# Fitting a minibinder to a fungal stress-response barrel protein

The target surface here is a helical stretch and the neighbouring strands of a stress-response A/B barrel domain-containing protein from Umbelopsis. The helical part mixes small hydrophobic side chains with polar and charged ones, while the strands offer a histidine among nonpolar residues. The binder covering it is a helical protein of 65 residues. All structures and outcomes below are model predictions, not laboratory measurements.

Target sequence: MTVVHVVLVKFKAEVGEAMKQELCNKVVSLKDVIPGIIKASAGKNFSDRSKGFEWGWVFEHTSKKDLDDYAVHPAHQEFVKLLGNYRTDILAFDYEI

Starting binder: SAEARRMRRLAREDPVSFFYEGFFDAEEALEEDSPRGRRVRAAYRRLFRSGSRADLPAFARALFP

The predicted pose of the binder on its target:
């Protein structure tokens, strides 16, 4: 079963737009180094119904096992640590298709 | 505690849930100047080097003793 992994984030007030875009570029680039990612996209929210979440990304993984392996992959771990310096909130939502 | 046992179970059985539920708690612990902080950092370094879910339970035990 293909897995869709949706992440939304809020950033600290002092974080500029360029850094937010750079972080989104970095997370999408994980597709190039971590196995089992079918698609990856990221972008800025334009809706006013998003409870303050500003940016997000959506990944498709070939399986739940591949999502689990993505979670512990060193490249993903390093991204999570980096993101933690800039974000105030993170929301994840996962489903199978 | 029951919550600590639950988190340690997630580390073994559901790594994605463990990361999303536990990594918020980890941010403070990773920066602590304390025996706990040192244990958490050591376990995290091992997990980072291996990239293996096999090392996730040890990280969970350090973070949620």
């Amino acid at each position: 079963m293909t897995v869709v992994h949706v992440v939304l984030v809020k950033f600290k007030a002092e974080v500029g737009e360029a850094m937010k875009q750079e972080l989104c570029n970095k997370v999408v680039s994980l597709k190039d180094v971590i196995p089992g990612i079918i698609k990856a996209s990221a972008g800025k929210n334009f809706s006013d119904r998003s409870k303050g979440f500003e940016w997000g990304w959506v990944f498709e993984h070939t399986s739940k096992k591949d999502l689990d392996d993505y979670a512990v992959h060193p490249a993903h771990q390093e991204f999570v640590k980096l993101l933690g310096n800039y974000r105030t909130d993170i929301l994840a939502f996962d489903y199978e298709i | 505690s029951a919550e600590a046992r639950r988190m340690r179970r997630l580390a073994r059985e559901d790594p994605v849930s463990f990361f999303y539920e536990g990594f918020f708690d980890a941010e403070e612990a990773l920066e602590e100047d304390s025996p706990r902080g040192r244990r958490v950092r050591a376990a995290y370094r091992r997990l980072f080097r291996s990239g293996s879910r096999a090392d996730l339970p040890a990280f969970a035990r350090a973070l949620f003793p």

At the start, the binder's second helix lays Pro15 against target Asp68, Val16 against Leu67, and Phe19 against Ala71 and Val72. Further along it, Tyr20 reaches target His5 and Ala92, Phe23 meets Val80, and Phe24 meets Arg87. From the third helix, Leu47 and Phe48 cover the area around target Gln77, and Arg53 in the fourth forms a salt bridge with Asp68.

Each step makes one or two substitutions in the binder and is compared with the running best.

## Step 1: Phe19Val and Glu27Thr

With Phe19Val and Glu27Thr, the design is more likely to bind, by the model, and becomes the running best.

Phe19 lies on target Ala71 and Val72, whereas the smaller valine touches Ala71 and Val80. Thr27 gives up the glutamate's faint contact with target Gly84. Binder Tyr20 gains packing on His76 and Val80 and a backbone hydrogen bond to Arg87, while Arg53 leaves Val72. Removing the ring may let the helix settle closer, though the substitutions cannot be credited separately.

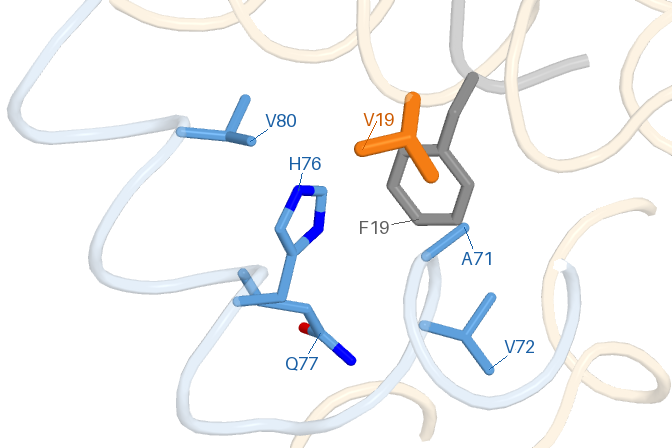
Phe19Val beside target Ala71, Val72 and Val80, with the old side chain gray, the new one orange and target residues blue. Each close-up shows one of several predicted models, with close polar atoms joined by dashes; the text follows the consensus of the predictions, so the two can differ.

## Step 2: Tyr20Glu and Phe48Met

Together, Tyr20Glu and Phe48Met are predicted to make little difference, so the running best stays.

Glutamate gives up the tyrosine's packing on target His5, Val7, Val80, Ile90 and Ala92, but hydrogen bonds to His76 as well as His5. Met48 keeps the ring's contacts with target Pro74 and Glu78 and adds Gln77. The tie could reflect two neutral changes or two that cancel.

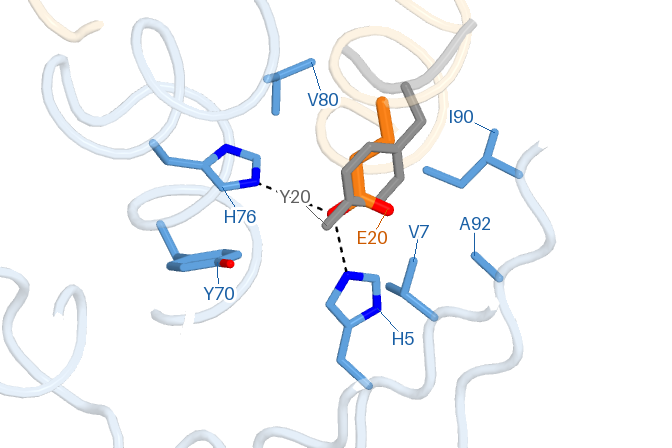
Tyr20Glu among target His5, Val7, His76, Val80, Ile90 and Ala92.

## Step 3: Leu47Gly and Phe48Met

Combining Leu47Gly with Phe48Met is predicted to be very harmful.

The model no longer places the binder with confidence. In the running best, Leu47 packs on target Gln77 and hydrogen bonds to it through the backbone. Glycine removes the side chain and tends to loosen helices. Since Met48 is tolerated in step 2, glycine is the likelier cause.

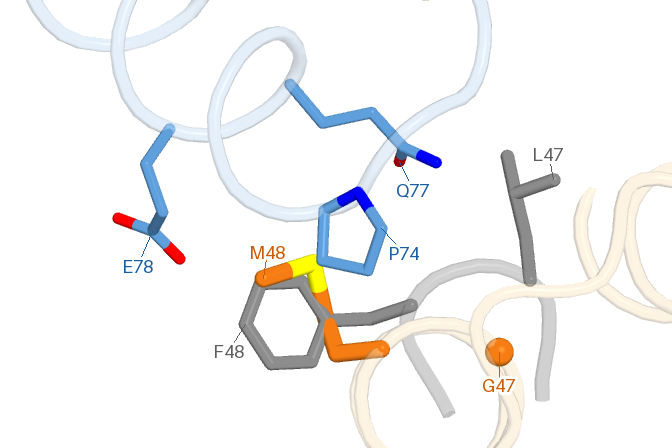
Leu47Gly and Phe48Met next to target Pro74, Gln77 and Glu78.

## Step 4: Phe23Tyr

Phe23Tyr makes the design far less likely to bind, by the model.

Phe23 rests on target Gln77 and Val80, and adding just a hydroxyl leaves no reliable bound arrangement. The ring may sit too snugly for an extra atom, or the hydroxyl may be buried without a hydrogen-bonding partner.

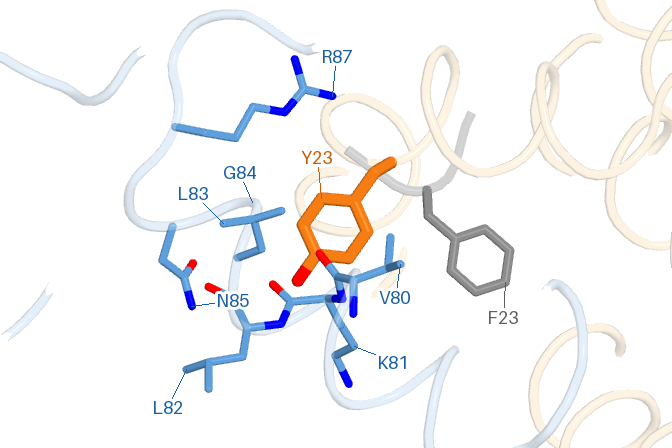
Phe23Tyr, overlaid on the earlier design's pose, near target Val80, Lys81 and Gly84.

## Step 5: Val19Leu

For Val19Leu, the prediction is strongly harmful.

Valine fits against target Ala71 and Val80, but with leucine the binder's position becomes uncertain. Both are hydrophobic, which points to shape: valine branches next to the backbone, leucine one carbon further out. Size alone cannot explain it, because the starting design docks with a larger phenylalanine here.

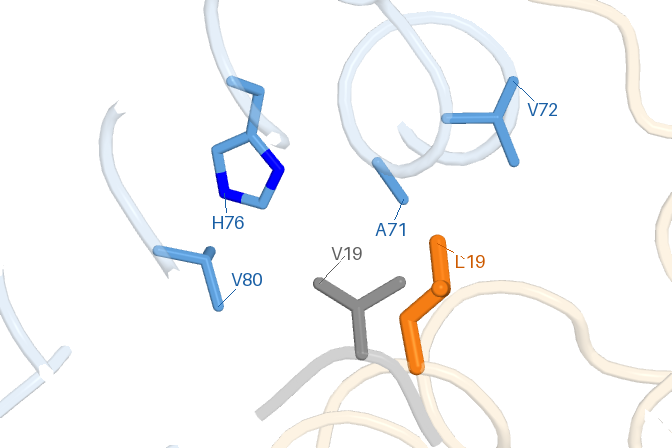
Val19Leu with target Ala71, Val72, His76 and Val80.

## Step 6: Pro15Gly and Leu47Met

A design carrying Pro15Gly and Leu47Met is much less likely to bind, according to the model.

No dependable complex emerges. Pro15 normally packs on target Asp68, and glycine trades its rigid ring for a flexible backbone. Methionine replaces the branched leucine on target Gln77 with a more mobile chain. Either change, or both, could be responsible.

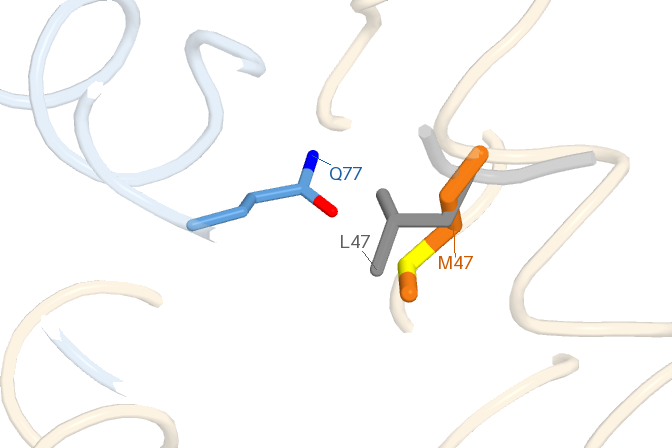
Leu47Met beside target Gln77, superimposed on the earlier design's pose.

## Step 7: Asp14His and Tyr20Glu

The pairing of Asp14His and Tyr20Glu is predicted to be helpful, and both enter the running best.

Glu20 again exchanges the tyrosine's broad packing for hydrogen bonds to target His5 and His76, keeping the backbone bond to Arg87. A carboxylate is a natural acceptor for histidine N–H groups. Binder Val16 also gains contact with His5. Position 14 lies in a loop and has no lasting target contact with either side chain, so any contribution from it is presumably indirect.

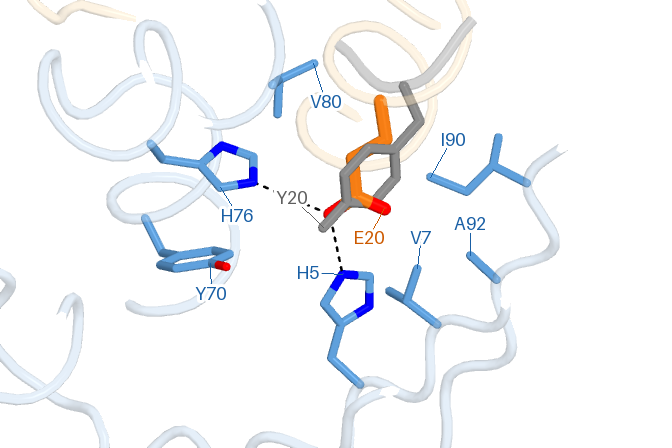
Tyr20Glu with target His5, His76 and nearby Val7, Ile90 and Ala92.

## Step 8: Tyr44Trp and Phe48Met

Tyr44Trp with Phe48Met is predicted to be harmless but no improvement, and neither is kept.

Tyr44 packs on target Lys81. Tryptophan retains that contact, reaches Glu78 and hydrogen bonds to Gln77. Met48 covers the same Pro74, Gln77 and Glu78 that phenylalanine now does, but binder Leu47 loses its backbone bond to Gln77. Gains and losses may balance.

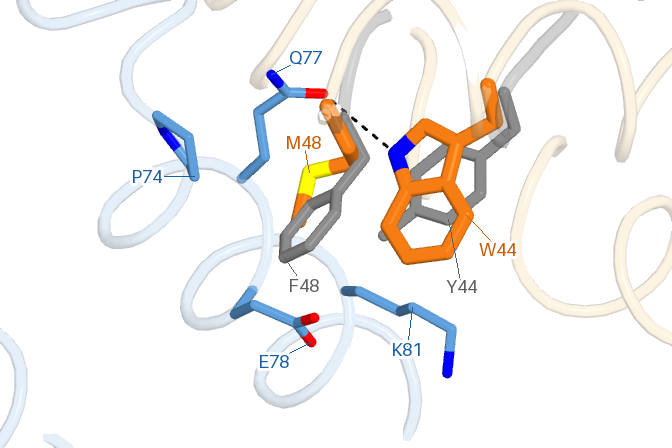
Tyr44Trp and Phe48Met facing target Pro74, Gln77, Glu78 and Lys81.

## Step 9: Val19Glu and Leu47Thr

The model rates Val19Glu plus Leu47Thr as far less likely to bind.

It cannot settle on a placement for this variant. Glutamate would bring a charge against nonpolar target Ala71 and Val80, where shedding water is costly. Threonine is shorter than the leucine on target Gln77 and less suited to a helix. Both are plausible causes.

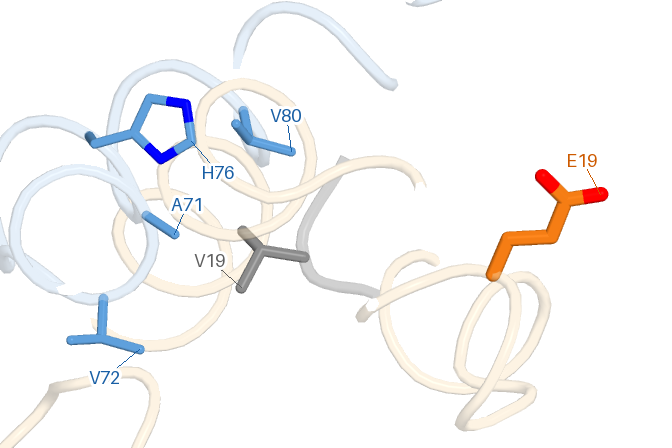
Val19Glu, laid onto the earlier design's pose, near target Ala71, Val72 and Val80.

## Step 10: Val19Asp and Phe24Leu

Substituting Val19Asp and Phe24Leu is predicted to do severe harm.

Again the binding arrangement is unresolved. Aspartate is close to valine in size but would put a carboxylate on the same nonpolar patch. Leucine removes the flat ring that lies on target Arg87 and Thr88. The charge is a natural suspect, although this pair does not isolate it.

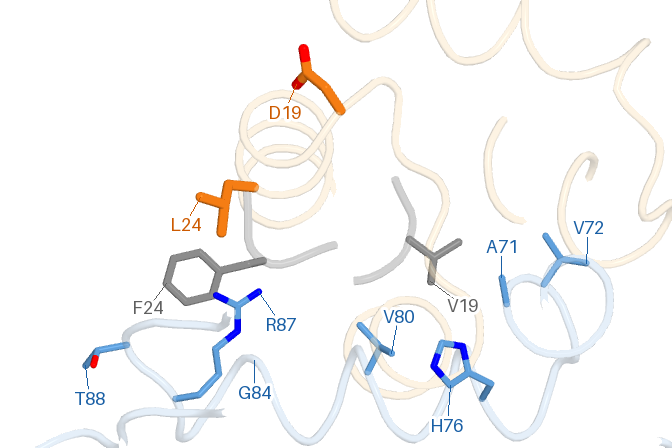
Val19Asp and Phe24Leu on the earlier design's pose, with target Ala71, Val80, Arg87 and Thr88.

## Step 11: Glu20Lys and Phe24Tyr

Glu20Lys alongside Phe24Tyr leaves the design much less likely to bind, by the model.

Lys20 keeps the backbone bond to target Arg87 and touches Ile90, but the hydrogen bonds to His5 and His76 disappear. Tyr24 stays on Arg87 while shifting from Thr88 to Gly84, and binder Val16 loses His5. Unlike glutamate or tyrosine, a charged lysine cannot accept a side-chain hydrogen bond, which may explain part of the drop.

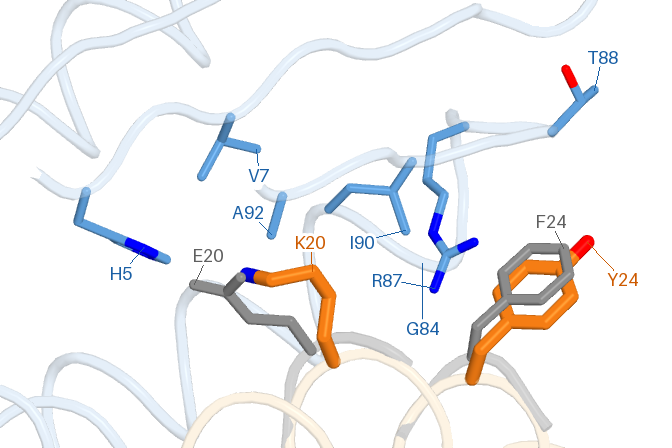
Glu20Lys and Phe24Tyr near target His5, Gly84, Arg87, Thr88 and Ile90.

## Step 12: Phe48Met

On its own, Phe48Met is predicted to be harmful.

Both side chains touch target Pro74, Gln77 and Glu78, so the contacts do not explain the difference. A rigid aromatic face may simply sit better on proline. The result suggests that Met48 could be masking gains from its partners in steps 2 and 8.

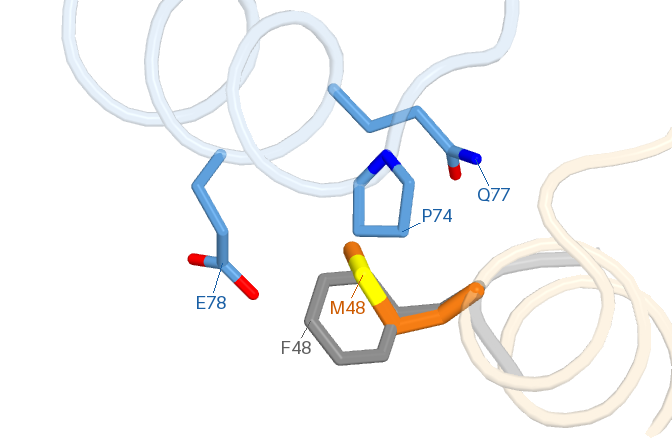
Phe48Met against target Pro74, Gln77 and Glu78.

## Step 13: Ser52Thr

Ser52Thr comes out as harmless in the prediction, with no clear gain, and is not carried forward.

Serine and threonine both only graze target Val72 from a binder loop. The added methyl group apparently finds little to do at this edge of the interface.

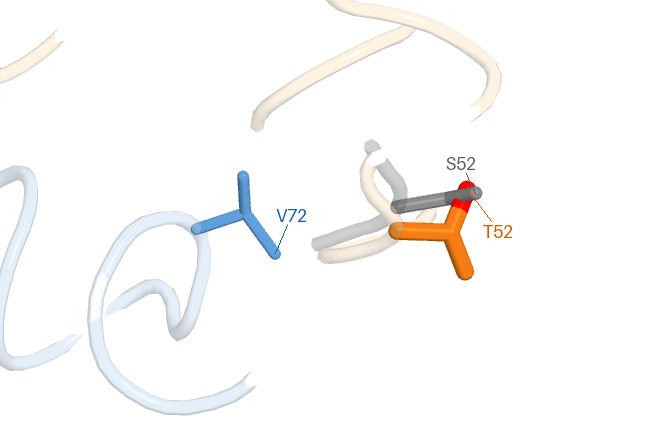
Ser52Thr beside target Val72.

## Step 14: Tyr44Trp

Tyr44Trp alone makes the design more likely to bind, by the model, and joins the running best.

Like tyrosine, tryptophan packs on target Lys81, whose long carbon chain suits an aromatic face. It also hydrogen bonds to Gln77, presumably through its ring N–H. This time binder Leu47 keeps its own bond to Gln77, so the new interaction adds to what is already there.

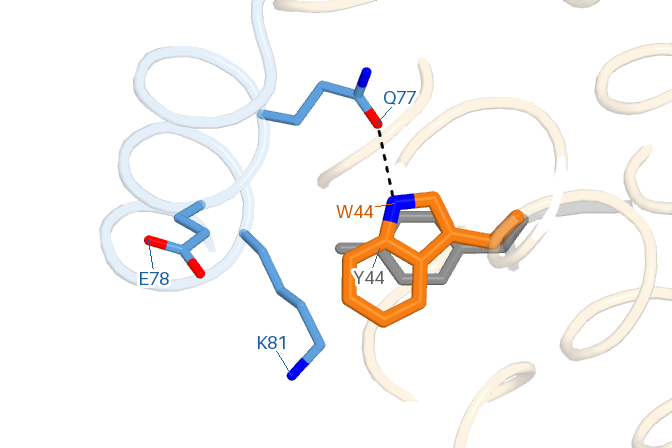
Tyr44Trp with target Gln77, Glu78 and Lys81.

## Step 15: Glu20Lys and Leu56Tyr

Taken together, Glu20Lys and Leu56Tyr are predicted to be highly harmful.

The model finds no convincing way to dock the binder. Lysine again removes the carboxylate serving target His5 and His76, while tyrosine puts a bulkier ring where Leu56, in the fourth helix, meets target Val72. The echo of step 11 casts suspicion on lysine without clearing tyrosine.

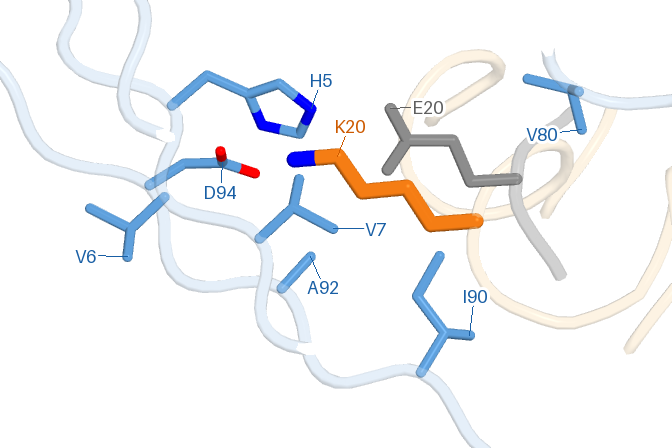
Glu20Lys, placed on the earlier design's pose, near target His5, Val7, Ile90 and Ala92.

## Step 16: Val19Phe and Phe23Leu

With Val19Phe and Phe23Leu, the design is far less likely to bind in the model's view.

Phe19 touches target Ala71, Val72 and Gln77 but leaves Val80. Leu23 keeps only Val80, where phenylalanine also covers Gln77 and Lys81. Binder Glu20 loses His76 and Leu30 loses Lys81, although Arg53 gains packing on Asp68 and Val72. Moving the ring along the helix seems to tilt the binder, partly reversing the shift in step 1.

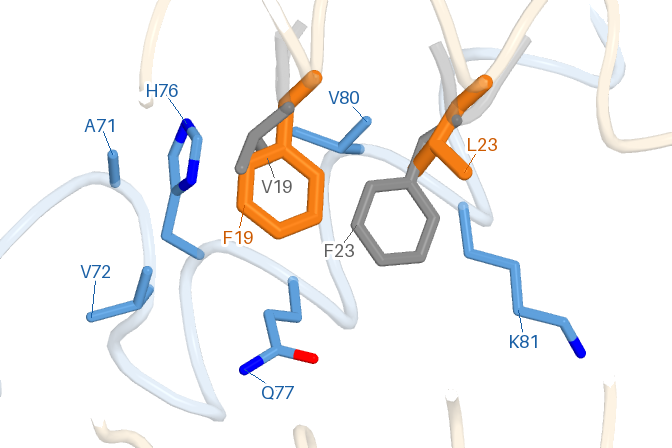
Val19Phe and Phe23Leu facing target Ala71, Val72, Gln77, Val80 and Lys81.

## Step 17: Phe23Gln and Phe48Tyr

The predicted effect of Phe23Gln and Phe48Tyr is very harmful.

The binder has no well-defined position. Glutamine replaces the ring spanning target Gln77, Val80 and Lys81 with a flexible polar chain, and tyrosine adds a hydroxyl to the ring on Pro74, Gln77 and Glu78. Step 4 shows that position 23 is sensitive, but Tyr48 may contribute too.

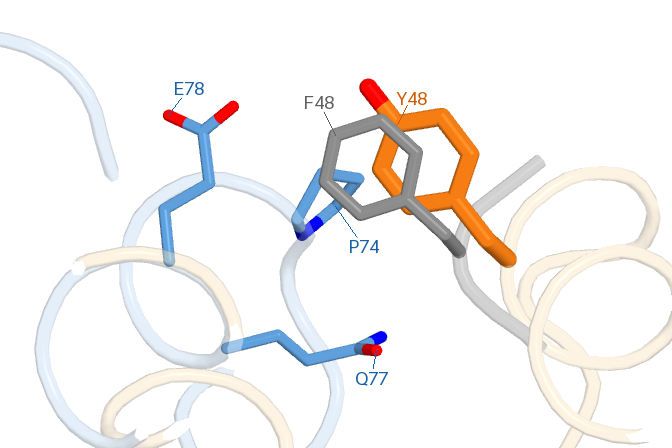
Phe48Tyr, overlaid on the earlier design's pose, with target Pro74, Gln77 and Glu78.

## The final design

The best design overall comes from step 14 and carries Asp14His, Phe19Val, Tyr20Glu, Glu27Thr and Tyr44Trp. By the model, it is far more likely to bind than the starting design, and its interface is predicted with confidence.

Final binder: SAEARRMRRLAREHPVSFVEEGFFDATEALEEDSPRGRRVRAAWRRLFRSGSRADLPAFARALFP

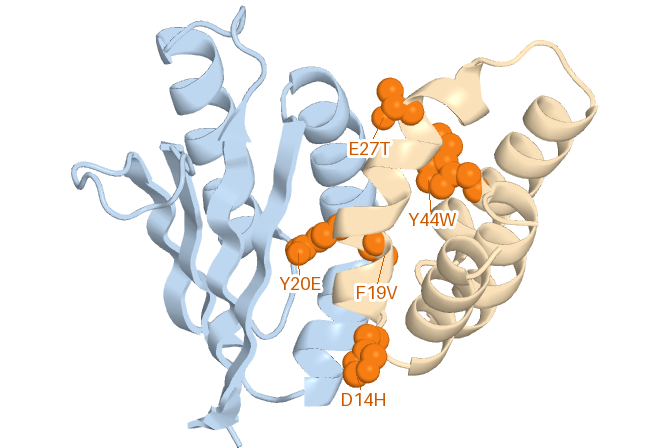
The whole final complex, with the target pale blue, the binder pale orange and side chains that differ from the start as orange spheres.

## What this target wants

The predictions favor a closely fitted nonpolar centre on the binder's second helix: a compact valine at position 19 against target Ala71 and Val80, and phenylalanine at 23 across Gln77, Val80 and Lys81. Beside them, position 20 suits a hydrogen-bond acceptor, with glutamate reaching both target histidines, His5 and His76.

On the third helix, they favor tryptophan at 44 to pack on target Lys81 and bond to Gln77, leucine at 47 against Gln77, and phenylalanine at 48 over Pro74. Around this core, the best design keeps binder Pro15 and Arg53 at target Asp68, Val16 at Leu67, Phe24 at Arg87 and Leu56 at Val72.

The clearest things to avoid are Leu19, Tyr23 and Met48, each predicted to be harmful alone. Acidic residues at 19, lysine at 20 and replacements for Leu47 also look unfavorable, though they appear only in pairs. On this surface, even a chemically conservative substitution can spoil the predicted fit.